The surface this antibody Fv covers is made of helix edges and neighboring loops, where aromatic and aliphatic side chains lie among acidic residues and accessible backbone. It belongs to a bifunctional deaminase-reductase domain-containing protein from Halobacteria.

Target sequence: MSDLILYIAASVDGFIATPDGGVEWLDEFQQESGGANSDDGGYDEFFASVDCLVMGSRTYEQVLEFGAWPYEDRPTYVLTSRELPLADDAVSLVDEEPGELVADLRANHDRIWLVGGGALARSMLRANCVDELRLHLVPVMLGSGISLFGTDEPRRDLELLETTTRGGGLVELRYRIESATGR

Starting Fv: VH: QVQLVQSGAEVKKPGSSVKVSCKASGGTSSSYAFSWVRQAPGQGLEYLGEVIPFINTANYNKKFKGRVTITADKSTSTAYMELSSLRSEDTAVYYCARGNPEEKYFYGGYAYWGQGTMVTVSS VL: DVVMTQSPLSLPVTLGQPASISCRSSQSKLEEFLGLFLNWFQQRPGQSPRRLIYKGSNRASGVPDRFSGSGSGTDFTLKISRVEAEDVGVYYCMQSLEKPPTFGQGTKLEIK

Predicted complex (target, then binder):
Amino acid sequence: MSDLILYIAASVDGFIATPDGGVEWLDEFQQESGGANSDDGGYDEFFASVDCLVMGSRTYEQVLEFGAWPYEDRPTYVLTSRELPLADDAVSLVDEEPGELVADLRANHDRIWLVGGGALARSMLRANCVDELRLHLVPVMLGSGISLFGTDEPRRDLELLETTTRGGGLVELRYRIESATGR
Amino acid sequence: QVQLVQSGAEVKKPGSSVKVSCKASGGTSSSYAFSWVRQAPGQGLEYLGEVIPFINTANYNKKFKGRVTITADKSTSTAYMELSSLRSEDTAVYYCARGNPEEKYFYGGYAYWGQGTMVTVSS
Amino acid sequence: DVVMTQSPLSLPVTLGQPASISCRSSQSKLEEFLGLFLNWFQQRPGQSPRRLIYKGSNRASGVPDRFSGSGSGTDFTLKISRVEAEDVGVYYCMQSLEKPPTFGQGTKLEIK
């Protein structure tokens, strides 16, 4: 069985970024939490379980700005038609429809991390491709921004798998995503 | 202009730990990766690991068997490298290094180097 | 780990003459991309390393044009067209494509 897992952080009011795509509010949260006191939000456990990564081109461009590749040897598929630099030997630039890529990856991988960004995440959610949501609620209300979830979408029921409180007021929610209503 | 200023030299006994700091100044993001490289007397350069402050993630050379811990404090633009269970062969100069974000997608392109911190482990 | 092998390890050179240092990588699954992640450093006596070349052939800021890098696949070369007294030191190649990043053993350049 192969799972597509959306592992992502959001403000309490449902935004993953400021309107300009910025994530400064995440930096500010980490700095206020003192770094040394931080729980990694279960990241090490999650990443250890993941077989490959999928991300959009804008998310990849953000990774290019980190100064080092953070994903070890995990195969990483970047959805883009552009020529972008390779950050690591594990990166493949792919010009396919998102659903087709995921279908191909399910044949060879058990746990696929959907890294983002927001547009790709919403597209995969709309296509009913996402099996698990691992949502990290940061204790901030942004008031505006790029929303994780779209409007006018079919109702989806979620099965709670786990809740965990983390340092600094961070709450992790893990849900199984059920198929759209009427099944 | 970017500068990396490291903490001063340390003399340590075997079995103890050392924590070296590296403070960045001169205008590059506190969220950009810091790397650590060491050089034993008369020897070559050896990568220890790195931290990516933006996502609070570190990569390590597995040779050090979990003895090294690399962290960052974004509020002070400072990275730390701690080496535990020190042995005489850990006597070395420890360098921090960083890439240049303006050089597009650089990993391991150490454009900037700290002055080095001599760590001497002796009984 | 990818092993970077430098040749020669000791390079005595007459002032004003050219110098050439070779760096060869061990096997890499992505050797066709290795040049984009190849760096050269100079370490003068008693100093921190200084980057000379990045991306195989790009000179770092402030590096004289007598230094040049070239190569492809697994074979790379640093050249100094006319050695000056200030060029004394140890030169290292480094690859950062495959983890962990690895350095060559160093080449000590000396004036005869």
């Amino acid at each position: 069985m192969s799972d597509l897992i959306l592992y992502i952080a959001a403000s309490v009011d449902g935004f993953i970024a400021t309107p300009d795509g910025g994530v400064e509010w995440l930096d500010e949260f980490q700095q206020e939490s003192g770094g040394a006191n931080s729980d990694d939000g279960g990241y090490d456990e999650f990443f250890a379980s993941v077989d490959c990564l999928v991300m959009g081109s804008r998310t990849y461009e953000q990774v290019l700005e980190f100064g080092a590749w953070p994903y070890e040897d995990r195969p990483t598929y970047v959805l883009t038609s552009r020529e972008l630099p390779l950050a690591d030997d594990a990166v493949s630039l792919v010009d396919e429809e998102p659903g087709e890529l995921v279908a191909d990856l399910r044949a060879n991988h058990d746990r696929i991390w959907l890294v983002g960004g927001g547009a790709l995440a919403r597209s995969m959610l709309r296509a009913n491709c996402v099996d698990e949501l691992r949502l990290h609620l940061v204790p901030v209300m942004l008031g505006s921004g790029i929303s994780l979830f779209g409007t006018d979408e079919p109702r989806r029921d979620l099965e709670l798998l786990e809740t965990t409180t983390r340092g600094g007021g961070l709450v992790e929610l893990r849900y199984r995503i059920e198929s759209a209503t009427g099944r | 202009q970017v500068q990396l200023v490291q903490s001063g030299a340390e003399v340590k006994k075997p079995g103890s730990s050392v924590k070296v700091s590296c403070k960045a100044s001169g205008g590059t993001s506190s969220s950009y990766a810091f790397s650590w490289v060491r050089q034993a007397p008369g020897q070559g350069l050896e990568y220890l690991g790195e931290v990516i402050p933006f996502i609070n993630t570190a990569n390590y050379n597995k040779k050090f068997k979990g003895r090294v811990t690399i962290t960052a404090d974004k509020s002070t633009s400072t990275a730390y490298m701690e080496l535990s269970s020190l042995r005489s062969e850990d006597t070395a100069v420890y360098y921090c290094a960083r890439g240049n974000p303006e050089e597009k997608y650089f990993y391991g392109g150490y454009a900037y180097w700290g002055q080095g911190t001599m760590v001497t482990v002796s009984s | 780990d990818v092993v970077m092998t430098q040749s020669p390890l000791s390079l005595p050179v007459t002032l004003g003459q050219p110098a050439s240092i070779s760096c060869r990588s061990s096997q890499s699954k992505l050797e066709e991309f290795l040049g984009l992640f190849l760096n050269w450093f100079q370490q003068r006596p008693g100093q921190s390393p200084r980057r000379l070349i990045y991306k195989g052939s790009n000179r770092a800021s402030g590096v004289p044009d007598r230094f040049s890098g070239s190569g492809s696949g697994t074979d790379f070369t640093l050249k100094i067209s006319r050695v000056e007294a200030e060029d004394v030191g140890v030169y290292y190649c480094m690859q950062s494509l495959e983890k962990p990043p690895t350095f060559g053993q160093g080449t000590k350049l000396e004036i005869k």

All interfaces here were modelled, and their effects on binding were computed rather than measured. Numbering is sequential along each chain; binder residues carry VH or VL, and unprefixed residues are the target's.

At the start, the VH loops gathered around the stretch from L64 to P70, while VL reached the loop from L86 to D89. Each design was made from, and compared with, the best so far, called the current lead.

## Design 1: VH A33H

VH A33, in CDR-H1, lay against G67 and shared a backbone-to-backbone hydrogen bond with F66. With histidine there, the Fv was expected to be a weaker binder than the start. No reliable pose emerged, but a ring may not fit where the backbones approach so closely.

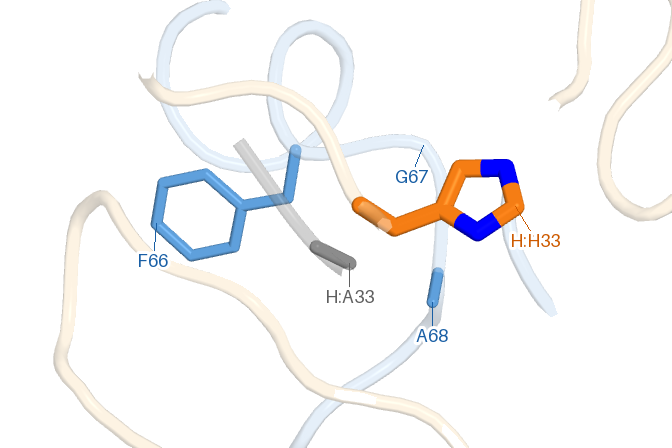
VH A33H is shown with the old side chain in gray, the new in orange, and target F66, G67 and A68 in blue. Dashes in these pictures mark polar contacts in a single prediction; the description keeps to bonds found in a majority of the models.

## Design 2: VH N59F

Phenylalanine replaced VH N59, a CDR-H2 residue hydrogen-bonded to the backbone of W69. A much weaker binder was expected. The new contacts were uncertain, though phenylalanine's side chain cannot form that bond, which probably contributed.

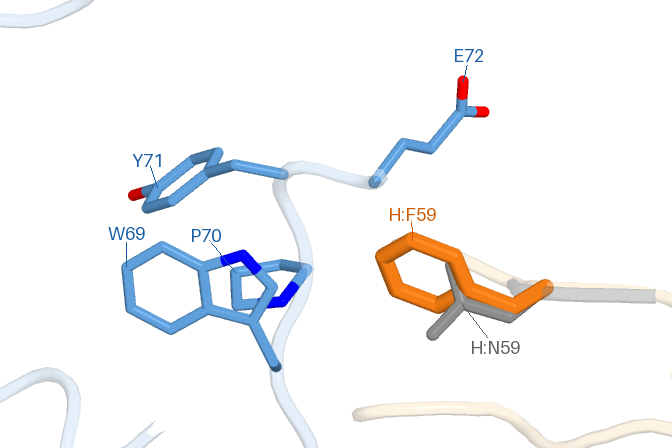
VH N59F is overlaid on the earlier pose beside target W69, P70, Y71 and E72.

## Design 3: VH P53S

VH P53, also in CDR-H2, only grazed Q30. Its change to serine was expected to give a much weaker binder, and no dependable pose was found. So faint a contact does not explain the result; proline's rigidity may have shaped the loop.

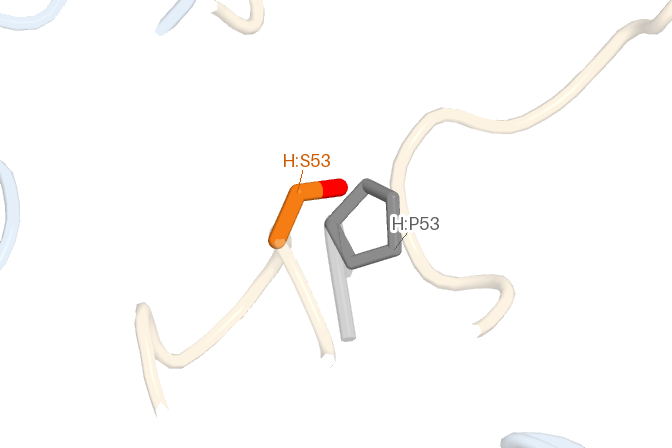
VH P53S is shown with no target residue near enough to draw.

## Design 4: VH P53H

The same proline near Q30 became histidine. This Fv was also expected to be a much weaker binder and could not be placed reliably. That both a small and a large replacement fared badly suggests a need for proline's backbone constraint. The start remained the current lead.

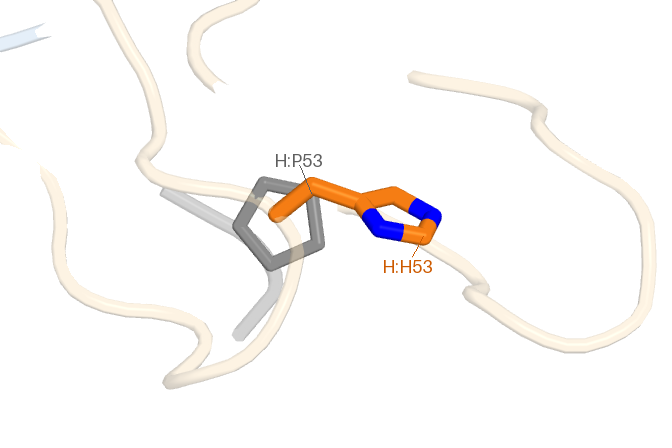
VH P53H is overlaid on the earlier pose, with no target residue in drawing range.

## Design 5: VH S31F

In CDR-H1, VH S31 made glancing contact with D27 and F66. Phenylalanine here was expected to make a stronger binder, and this design became the current lead.

The ring rested against V23, L26, D27 and F66, plausibly burying a largely nonpolar patch that serine was too small to cover. The pose also shifted: VH S30 gained hydrogen bonds to D27 and VH I55 reached Y43, while VH Y32 left G67 and VH F54 left V23 and D27. Some of the benefit may have come from this rearrangement.

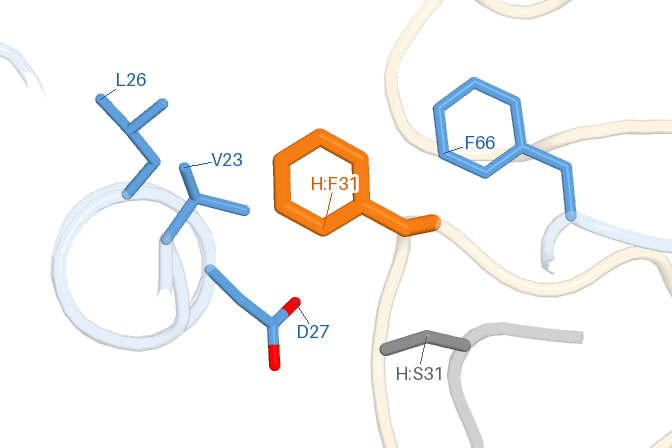
VH S31F is shown with target V23, L26, D27 and F66.

## Design 6: VH K104G and VL F33S

In the current lead, VH K104 of CDR-H3 leaned on E65, and VL F33 of CDR-L1 on L84 and P85. Shortening them to glycine and serine was expected to yield a much weaker binder. The pose was unresolved. Lost packing or a looser CDR-H3 could be responsible, but neither change was tested alone.

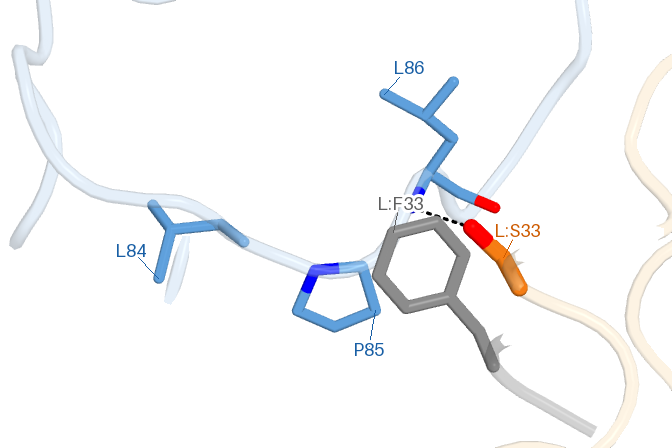
VL F33S is shown with target L84, P85 and L86.

## Design 7: VH I52N

VH I52, in CDR-H2, sat against F66, A68 and P70. The asparagine variant was expected to be a much weaker binder. Without a trustworthy pose, the likely reason rests on chemistry: an amide of similar size is a poor substitute for hydrocarbon on a nonpolar patch.

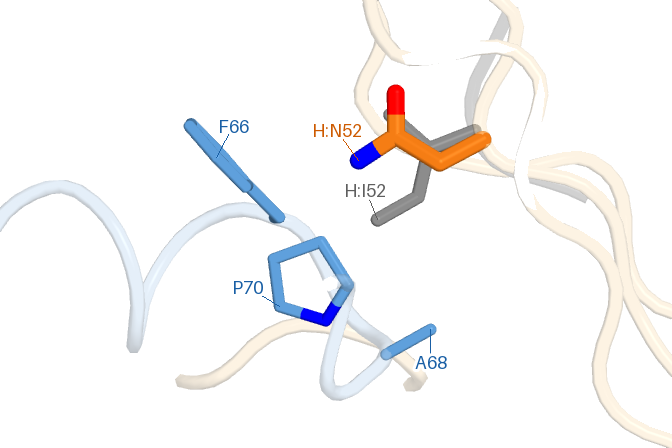
VH I52N is overlaid on the earlier pose beside target F66, A68 and P70.

## Design 8: VL L30Q

Glutamine replaced VL L30, which touched L86 from CDR-L1. The result was expected to be a much stronger binder and became the current lead, retaining VH S31F.

VL Q30 still lay against L86 and now also hydrogen-bonded to its backbone, probably satisfying a polar group that leucine could not. Elsewhere, VL E98 was no longer close to the like-charged D89, although VL E32 came near the like-charged E83, which VL F33 now touched.

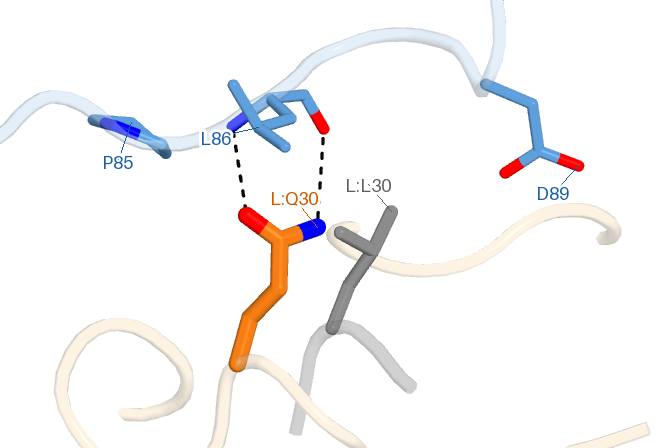
VL L30Q is shown with target P85, L86 and D89.

## Design 9: VH I55F and VH Y105H

VH I55 in CDR-H2 contacted Y43 and P70, while VH Y105 in CDR-H3 hydrogen-bonded through its backbone to E65. With phenylalanine and histidine in their respective places, a stronger binder was expected, and both changes entered the current lead.

VH F55 kept the old contacts and added F66 and Y71; VH H105 preserved the backbone bond. Fuller aromatic packing is a plausible explanation, but the credit cannot be divided between the changes.

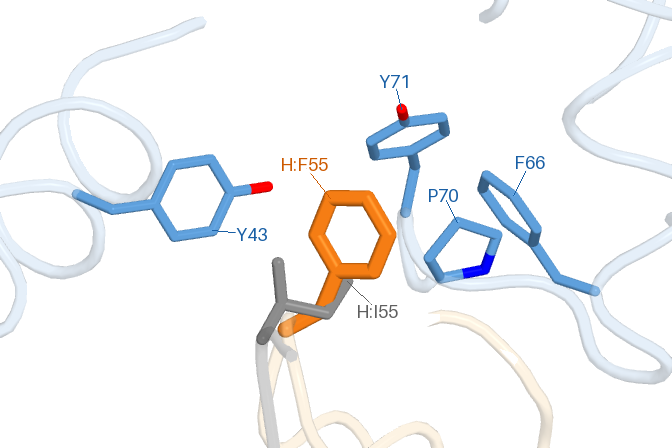
VH I55F is shown with target Y43, F66, P70 and Y71.

## Design 10: VH S29Y

VH S29, in CDR-H1, formed a hydrogen bond with D27. The tyrosine variant was expected to be a comparable binder, so the current lead stayed. VH Y29 bonded to D27 through its backbone, which may have compensated for the serine's lost bond.

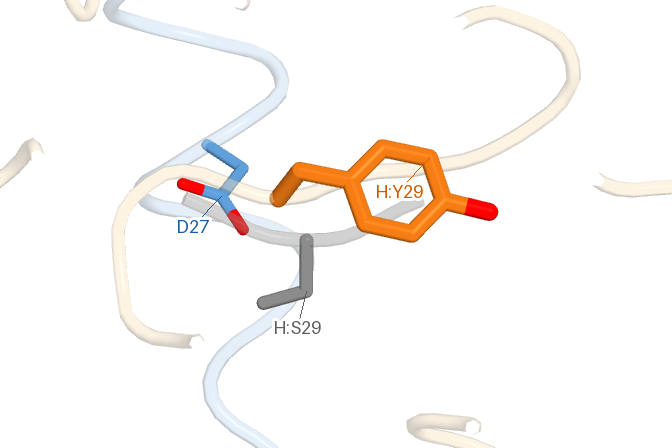
VH S29Y is shown with target D27.

## Design 11: VL L97F

From CDR-L3, VL L97 only brushed P85 and L86. Phenylalanine was expected to make the Fv a weaker binder and was not kept. The ring did settle against P85, so the contacts leave this outcome unexplained.

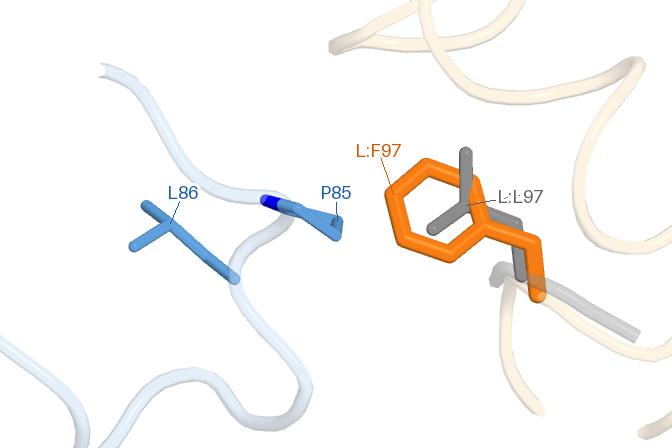
VL L97F is shown with target P85 and L86.

## Design 12: VH T57I

VH T57, in CDR-H2, hydrogen-bonded to the backbone of P70 and rested on E72. The expectation for isoleucine was a weaker binder.

It touched both residues but lacked the bonding hydroxyl, and the bond from VH N59 to W69 also disappeared. VH K104 gained a salt bridge with D20, and VH F106 reached L64 and P85, yet these apparently did not repay the lost bonds to the target's backbone.

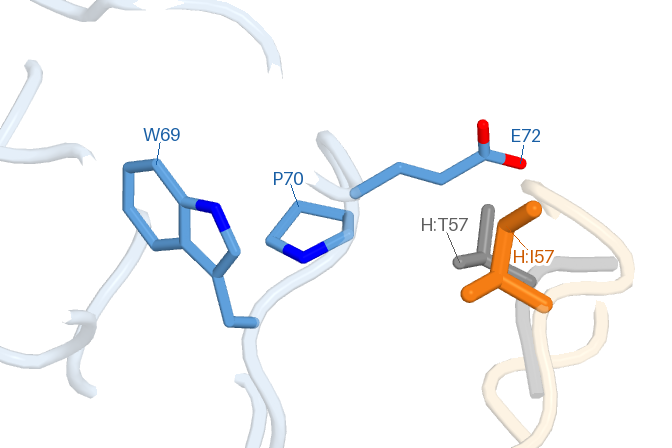
VH T57I is shown with target W69, P70 and E72.

## Design 13: VH F54R and VH F55Y

These changes fell on CDR-H2 neighbors: VH F54 skimmed Q30, and VH F55 nestled among Y43, F66, P70 and Y71. Together, arginine and tyrosine were expected to produce a weaker binder.

VH R54 lightly touched L26 and Q30, VH Y55 kept the ring's partners, and VL K29 gained a salt bridge with D89. The contacts offer no clear cause. Added polarity near nonpolar surface might have been costly at either position.

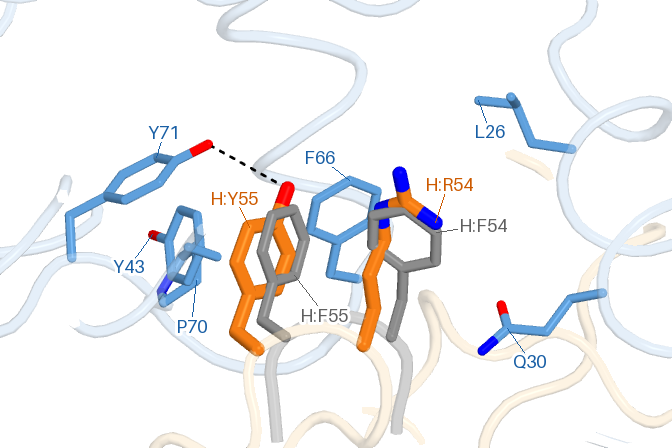
VH F54R and VH F55Y are shown with target L26, Q30, Y43, F66, P70 and Y71.

## Design 14: VL G35S

VL G35, in CDR-L1, had no persistent contact with the target. With serine, the Fv was expected to be about as strong a binder as the current lead, which was retained. Serine found no lasting partner either, probably explaining the indifference.

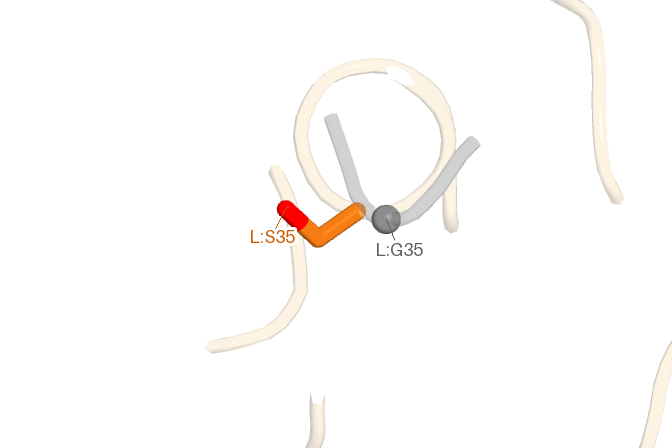
VL G35S is shown with no target residue close enough to include.

## Design 15: VH S30R and VH I52D

VH S30 hydrogen-bonded to D27 through backbone and side chain, while VH I52 covered F66, A68 and P70. Changing them to arginine and aspartate was expected to give a much weaker binder.

VH R30 formed a salt bridge with D27, but VH D52 scarcely reached A68 and P70. VH F31 lost L26 and VH N59 lost its bond to W69, although VH F54 gained packing on Q30 and VH F106 on L64. A penalty for charge on the nonpolar patch would agree with VH I52N, though this pair did not isolate it.

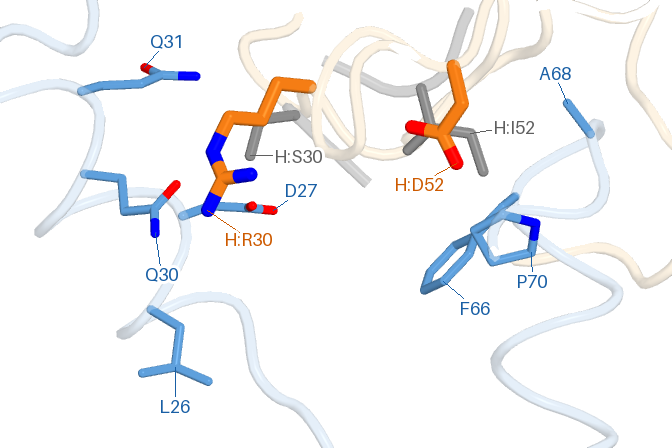
VH S30R and VH I52D are shown with target L26, D27, Q30, Q31, F66, A68 and P70.

## What the predictions favored

Design 9 ranked best overall and was expected to be a much stronger binder than the start. It carried VH S31F, VH I55F, VH Y105H and VL L30Q.

Final Fv: VH: QVQLVQSGAEVKKPGSSVKVSCKASGGTSSFYAFSWVRQAPGQGLEYLGEVIPFFNTANYNKKFKGRVTITADKSTSTAYMELSSLRSEDTAVYYCARGNPEEKHFYGGYAYWGQGTMVTVSS VL: DVVMTQSPLSLPVTLGQPASISCRSSQSKQEEFLGLFLNWFQQRPGQSPRRLIYKGSNRASGVPDRFSGSGSGTDFTLKISRVEAEDVGVYYCMQSLEKPPTFGQGTKLEIK

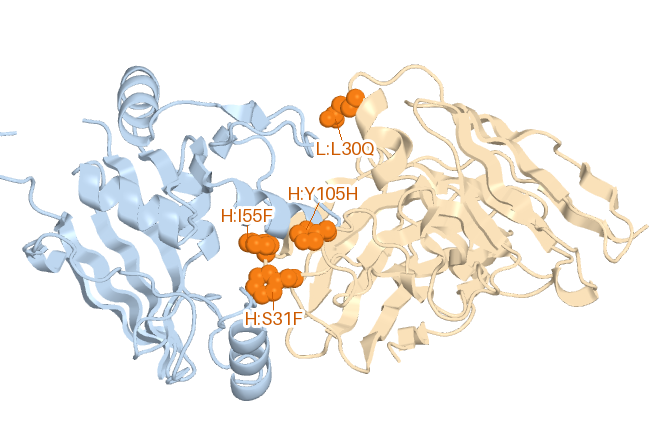
The final complex is shown with the target pale blue, the binder pale orange, and side chains that differ from the start as orange spheres.

The predictions favored nonpolar cover around the target's F66: an aromatic ring at VH 31, an aliphatic side chain at VH 52 and, less certainly, phenylalanine at VH 55. Around that core they favored hydrogen bonds to the target's backbone, from a small residue at VH 33, a hydroxyl at VH 57, and amides at VH 59 and VL 30. In the final model, VH S29 and VH S30 also held D27, VL F33 covered E83 to P85, and VL K99 paired with D88.

They argued against replacing VH P53, putting polarity at VH 52, stripping VH K104 and VL F33 together, or trading bonds to the target's backbone for hydrophobic bulk. New salt bridges did not rescue the designs that gained them: despite its acidic residues, this surface appeared to prefer well-fitted nonpolar side chains bordered by neutral hydrogen-bonding groups.